Mutating a minibinder against a CVNH domain-containing protein

The target, a CVNH domain-containing protein from Alcaligenaceae: MKMTTRLTAVTLAALAMSLLTTPASAGSSTFQNSCRNIKLHSDDNGAWISAECRTRSGNYTKSSIAIRGLINDNGRLRGRSGEQTSYQKSCRDRRISWSKEKVSISAVCRTRAGSENNTSIEILNIENQDGKLVRR

The starting minibinder, 74 residues long: QEEEEEIDERLEKILIKIHEYNNELFQKALESFSIEVLRRLAKSKNEELRYAVKGVLSDMEEKGGDDDDEEQQQ

Computed backbone of the complex, before any changes:
Amino acid sequence: MKMTTRLTAVTLAALAMSLLTTPASAGSSTFQNSCRNIKLHSDDNGAWISAECRTRSGNYTKSSIAIRGLINDNGRLRGRSGEQTSYQKSCRDRRISWSKEKVSISAVCRTRAGSENNTSIEILNIENQDGKLVRR
Amino acid sequence: QEEEEEIDERLEKILIKIHEYNNELFQKALESFSIEVLRRLAKSKNEELRYAVKGVLSDMEEKGGDDDDEEQQQ
Repeated sequence: MKMTTRLTAVTLAALAMSLLTTPASAGSSTFQNSCRNIKLHSDDNGAWISAECRTRSGNYTKSSIAIRGLINDNGRLRGRSGEQTSYQKSCRDRRISWSKEKVSISAVCRTRAGSENNTSIEILNIENQDGKLVRR
Repeated sequence: QEEEEEIDERLEKILIKIHEYNNELFQKALESFSIEVLRRLAKSKNEELRYAVKGVLSDMEEKGGDDDDEEQQQ
């Protein structure tokens, strides 16, 4: 049954092409799946993540990466390219959490009206390359 | 003072190159420095170096090492 076989082959090819065309730039972080002891840090000047990350040889080594562009926009965490992270100046209860699929930062952030808002944002495009946290 | 700053600048450049080459080697190199050197490196303008050094310093404080014969005064 050539027609049935050809429809099946076309369907498989379409699925494969869909998987190949998934945008890499919109990728969830993956480092959480090969790193442990993941911690969120901040000081007056910025914020960063630290973790112990698996190398190609199977050892774990410490790595840190800056969080850039994370701001409090009227009680909502937002990413802004090219900006220095400043959310730590007006957000408290800052936490990092993760699943196999994603990494998130949550916080309680001050609004312009002086109230506080619970908010979270996904942290994208961080991966472990041979024990080093890198941004893609 | 100017001599120390020049040496620190050269050390930072070397460490940044090591970090680009191999993070595991970079971490071991950081762990080999004294706390005094690490505290100066923690002021680096290079963000990646600065945060990595702060991590090493935090680990040393967490250990509570025997080299703090200080009587809780520090």

The site lies mostly on the target's strands, where Trp48 and Ala66 offer nonpolar surface among polar and charged residues such as Asp43, Lys62, Ser64 and Lys132. The binder meets it chiefly with helices 2 and 4. All structures and binding effects described here are computed, not measured. Each variant mutates the best binder so far, called the incumbent.

1. What does E31K + K63E do, reversing one charge in helix 2 and another in a loop? Predicted affinity rises, and both mutations are carried forward. Neither position makes a lasting contact with the target before or after, so the contacts do not explain the gain, and neither mutation can be credited alone.

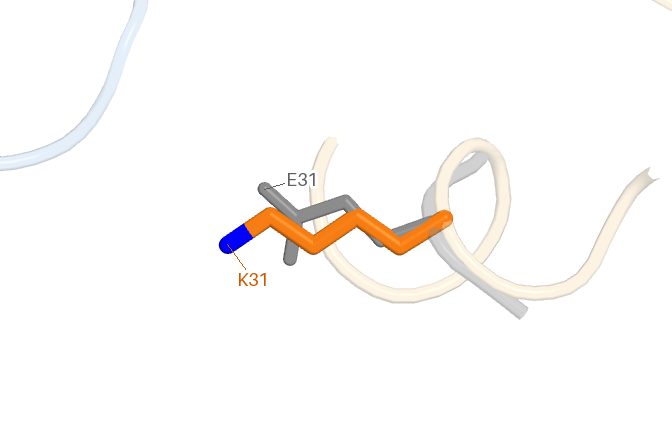
E31K, with no target residue near enough to draw; close-ups show the old side chain in gray, the new one in orange and target residues in blue. These views use one predicted model apiece and draw its polar contacts as dashes; a bond that most other predictions lack is treated as absent in the text.

2. How does H19Q + E62W, in helix 1 and a loop, compare with the incumbent? It scores far below and is dropped. Binder His19 rests against target Lys132 and shares a backbone hydrogen bond with it, whereas Gln19 only grazes it. Binder Glu62 forms a salt bridge with target Lys39, while the uncharged Trp62 finds no steady partner. Either loss could be responsible.

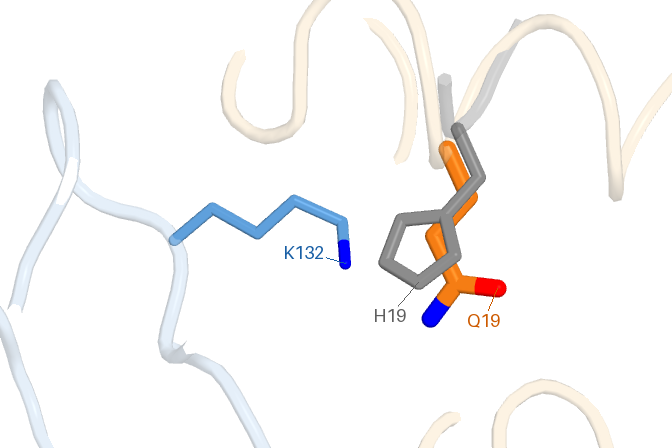
H19Q beside target Lys132.

3. What follows from Y51M in helix 4? It is predicted to destabilize the complex greatly, so Tyr51 stays. The tyrosine lies against target Trp48 and Ala66; methionine keeps Trp48 but trades Ala66 for Ser64, and the pose shifts. A broad, rigid ring probably seats the helix on this patch better than a flexible chain does.

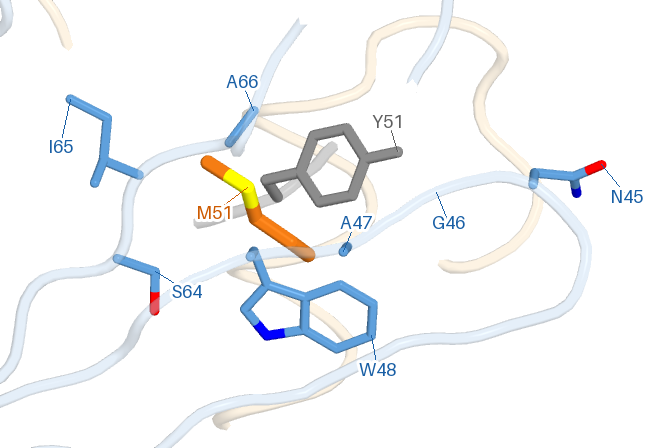
Y51M among target residues including Trp48, Ser64 and Ala66.

4. G55T adds a side chain to helix 4; what is the effect? The predicted effect is positive, and Thr55 joins the incumbent. Glycine offers only a backbone hydrogen bond to target Lys62. Threonine packs against that lysine and hydrogen-bonds to target Trp48 and Ser64, suggesting that a small polar group fills unused space. Binder Glu48 also gains a salt bridge with target Arg68.

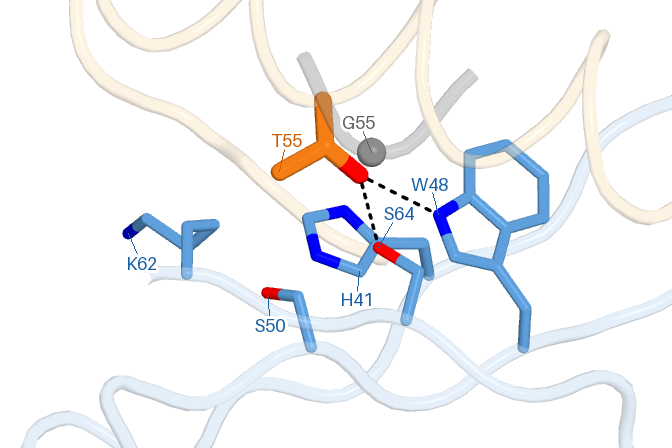
G55T with target His41, Trp48, Ser50, Lys62 and Ser64.

5. How does E48M, also in helix 4, fare? Predicted affinity falls sharply, and Glu48 is retained. Its salt bridge with target Arg68 gives way to methionine packing against target Trp48, and the binder adopts a different pose. The cost may come more from a nonpolar side chain encouraging that rearrangement than from the missing charge pair itself.

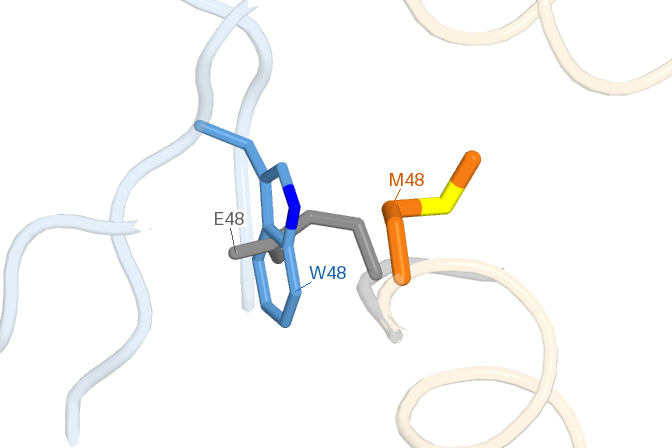
E48M near target Trp48, with the old binder laid onto the new pose.

6. Where does Q27D + E71D, in helix 2 and the C-terminal tail, leave the design? It scores about level with the incumbent, which stays. Binder Gln27 hydrogen-bonds to the backbone of target Lys62; the shorter Asp27 keeps only the packing against that residue. Binder position 71 has no steady partner either way. The bridge from binder Glu48 to target Arg68 also disappears, so neither lost bond seems essential.

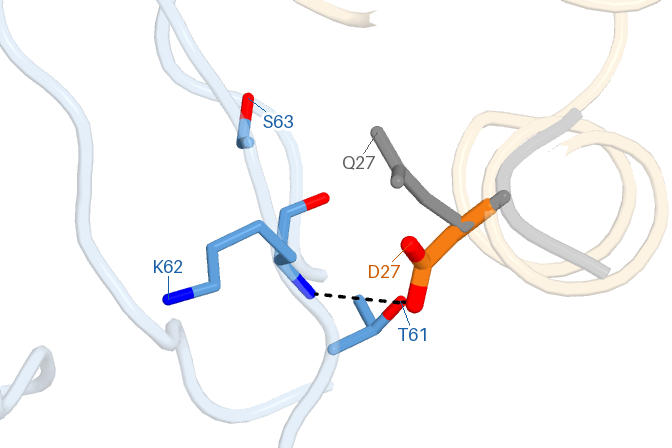
Q27D with target Thr61, Lys62 and Ser63.

7. What happens with H19D + K54S, in helices 1 and 4? The pair is strongly disfavored by the calculation and is discarded. Binder Asp19 keeps the backbone hydrogen bond to target Lys132 and replaces packing with a salt bridge. Binder Ser54 still touches target Trp48 but lacks the lysine's bridge to target Asp43. As the pose shifts, binder Glu48 gains contacts with target Ala66 and Arg135, and binder Thr55 loses its bond to target Ser64. The new contacts apparently fail to compensate, though the blame cannot be divided.

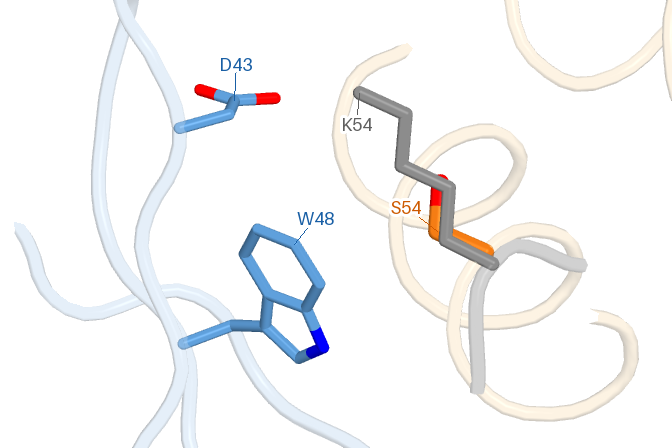
K54S with target Asp43 and Trp48.

8. And K54F on its own? It scores far below the incumbent, so Lys54 remains. Phenylalanine packs against target Trp48, as lysine does, but cannot pair with target Asp43, and binder Glu48 loses its bridge to target Arg68. Lysine probably suits this spot because it supplies both a hydrocarbon stem for the ring and a positive tip for the carboxylate.

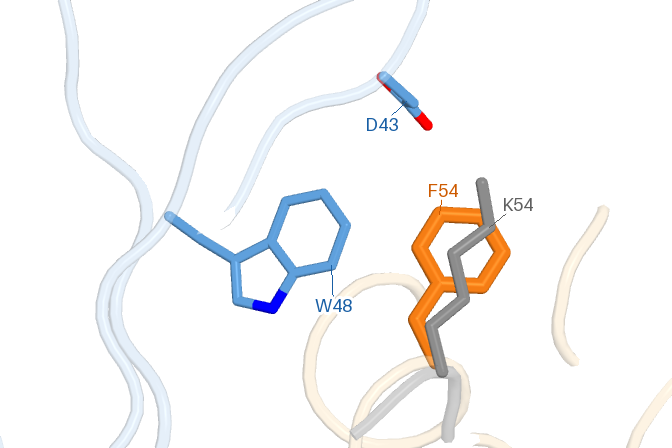
K54F with target Asp43 and Trp48.

9. Does E62D, which shortens a loop side chain, change anything? Predicted affinity is essentially unchanged, and Glu62 stays. Both acids form a salt bridge with target Lys39, suggesting that the binder's loop can accommodate either length.

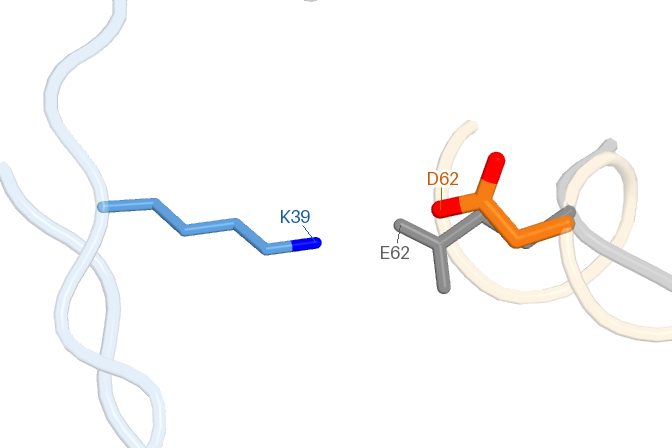
E62D beside target Lys39.

10. What comes of Q73Y in the tail? The predicted effect is neutral, and the mutation is not kept. Binder Gln73 has no regular contact, and Tyr73 merely brushes target Trp98, probably too lightly to matter. The bridge between binder Glu48 and target Arg68 is lost without evident cost.

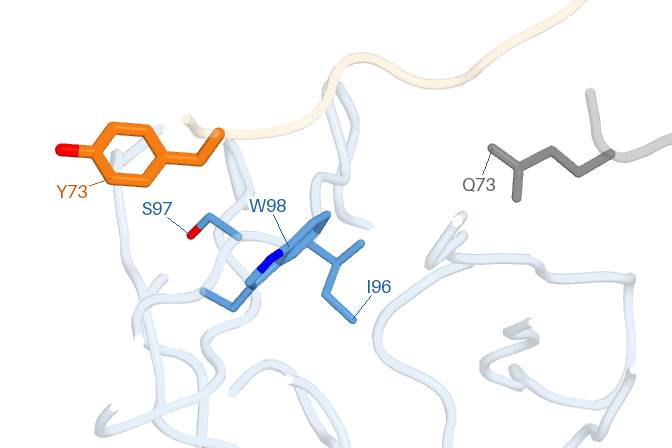
Q73Y near target Ile96, Ser97 and Trp98, with the old binder overlaid on the new pose.

11. How does D68L, exchanging an acid in the tail for a nonpolar residue, score? About the same as the incumbent, which is retained. Neither side chain settles against the target, so the change in chemistry presumably has little to act on.

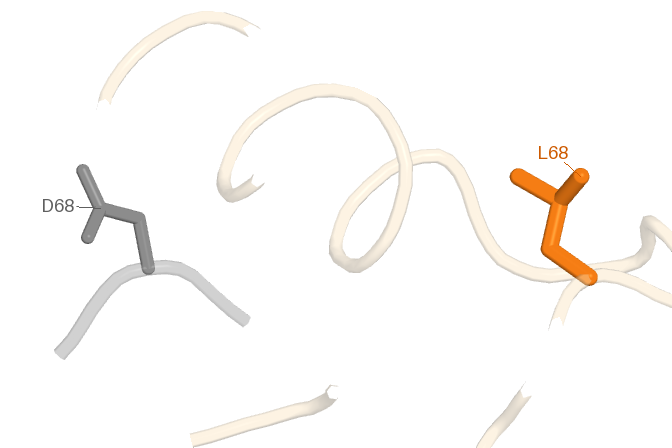
D68L, with the old binder laid onto the new pose and no target residue close enough to draw.

12. What is the result of E47L + Y51F, both in helix 4? The calculation neither favors nor disfavors the pair, and the incumbent stands. Binder Glu47 packs against target Ala66 and bridges to Arg68, while Leu47 only skims both. Binder Phe51 keeps the tyrosine's contacts with target Trp48 and Ala66 and adds Gly46 and Ala47. Binder Glu48 gains packing against target Ile65 and Ala66, and binder Thr55 loses its bond to target Ser64. This fits a need for a ring at position 51, although the mutations could offset each other.

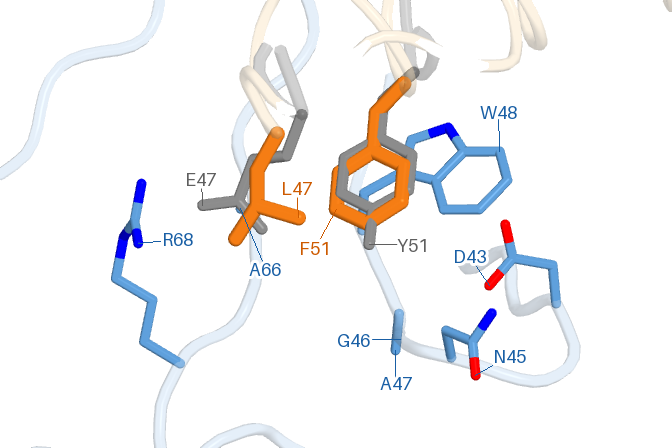
E47L + Y51F among target residues including Gly46, Ala47, Trp48, Ala66 and Arg68.

13. What does E24T + E47W, in helices 2 and 4, do? It is predicted to destabilize the complex severely and is set aside. Binder Glu24 rests on target Thr61, whereas Thr24 makes only glancing contact with target Thr55 and Thr61. Binder Trp47 leaves target Ala66 and Arg68 for Gln84, and binder Glu48 loses its own bridge to Arg68. Tryptophan may be too bulky here, but its effect is not isolated.

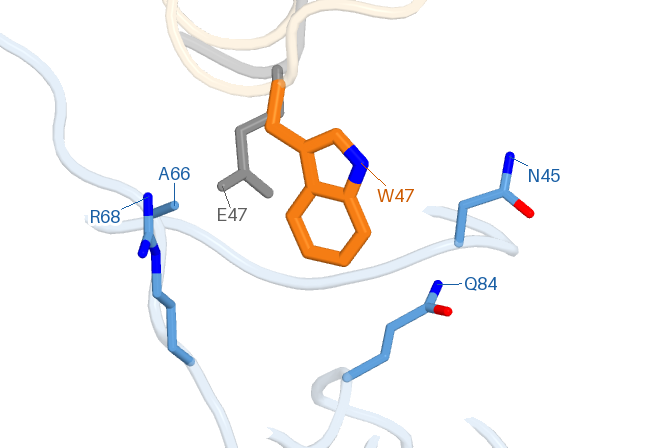
E47W with target Asn45, Ala66, Arg68 and Gln84.

14. What about E47V alone? Predicted affinity rises, and this variant becomes the incumbent. Valine gives up the salt bridge to target Arg68 but stays against Ala66. Binder Glu48 gains packing against target Ile65 and Ala66, and binder Tyr51 gains a hydrogen bond to target Asp43, while binder Thr55 loses its bond to target Ser64. A compact nonpolar side chain may let its neighbors settle more closely onto the strands.

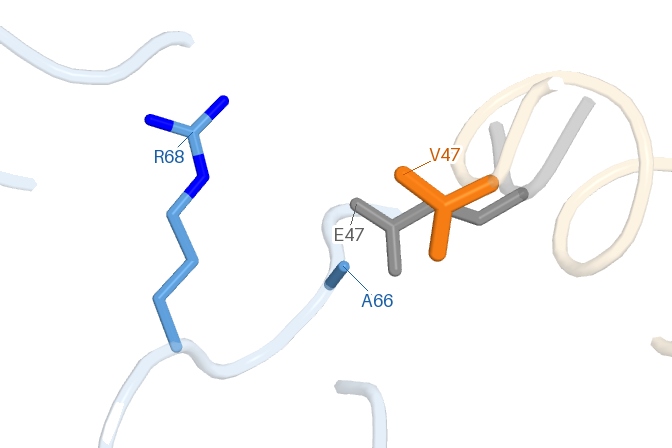
E47V with target Ala66 and Arg68.

15. How does E24Q, removing a charge from helix 2, compare? It scores on a par with the incumbent and is not adopted. Binder Glu24 now only grazes target Thr55, Asn59 and Thr61, while Gln24 packs against both threonines. The closer contact brings no predicted gain, which suggests that this position is peripheral.

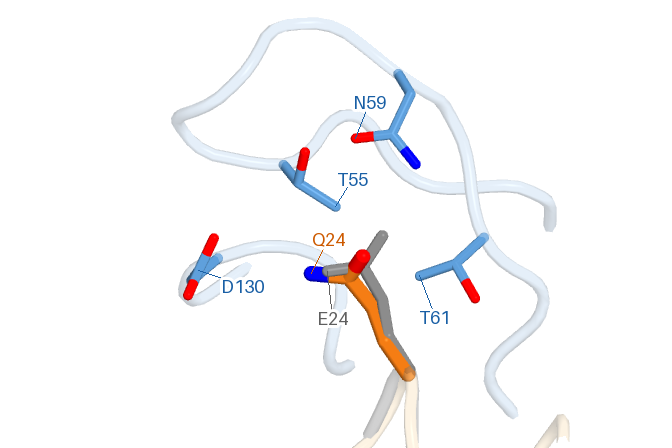
E24Q with target Thr55, Asn59, Thr61 and Asp130.

16. What effect does E71Y have in the tail? Predicted affinity holds steady, and Glu71 stays. The glutamate lightly touches target Asn37 and Ile38, and tyrosine has no persistent contact, so those faint interactions seem to contribute little.

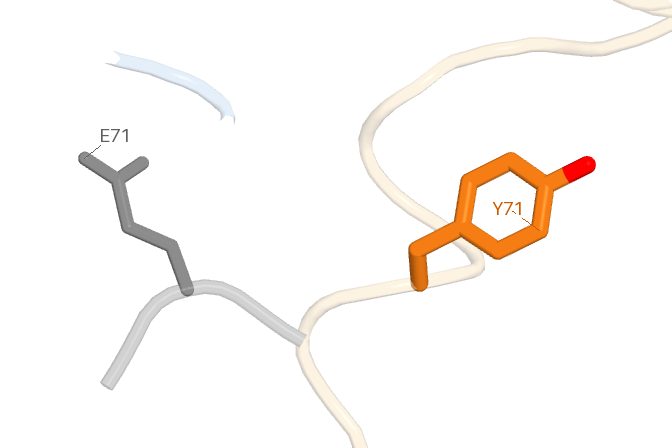
E71Y, with the old binder overlaid on the new pose and no target residue within drawing range.

The best design overall is variant 14, which carries E31K + E47V + G55T + K63E. It scores far above the starting binder, and its interface is predicted with confidence.

Its sequence: QEEEEEIDERLEKILIKIHEYNNELFQKALKSFSIEVLRRLAKSKNVELRYAVKTVLSDMEEEGGDDDDEEQQQ

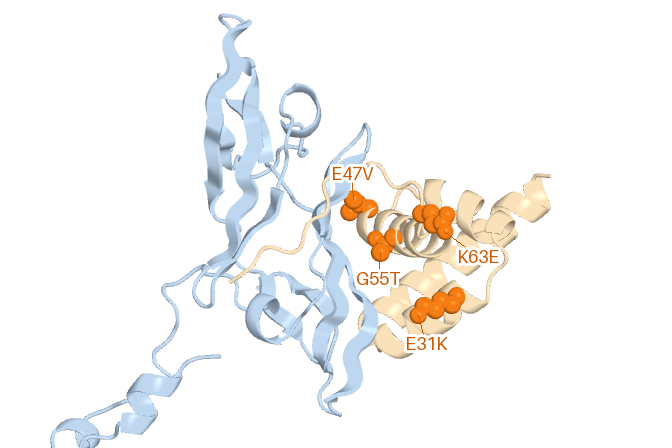
The whole final complex, with the target in pale blue, the binder in pale orange and side chains that differ from the start as orange spheres.

The predictions favor a binder whose helix 4 fits closely around target Trp48 and Ala66. That means a compact nonpolar residue at binder position 47, an aromatic ring at 51, lysine at 54 to reach target Asp43, and threonine at 55 to hydrogen-bond with target Trp48. Glutamate is preferred to methionine at binder position 48, where it ends up against target Ile65 and Ala66 and bonded to the latter's backbone; its salt bridge to target Arg68 appears dispensable.

Around this core, binder His19 and Asn23 lie against target Lys132, binder Asn23 and Gln27 offer amides to the target's backbone, and binder Asp59 pairs with target Lys62. The evidence here is thinner: Asn23 and Asp59 are never mutated, His19 changes only in pairs, and Gln27 appears replaceable. The calculations argue against removing the ring at binder position 51 or the positive charge at 54 and, less certainly, against replacing His19 or placing tryptophan at 47 or 62. Adding nonpolar or aromatic side chains to the tail brings no predicted benefit.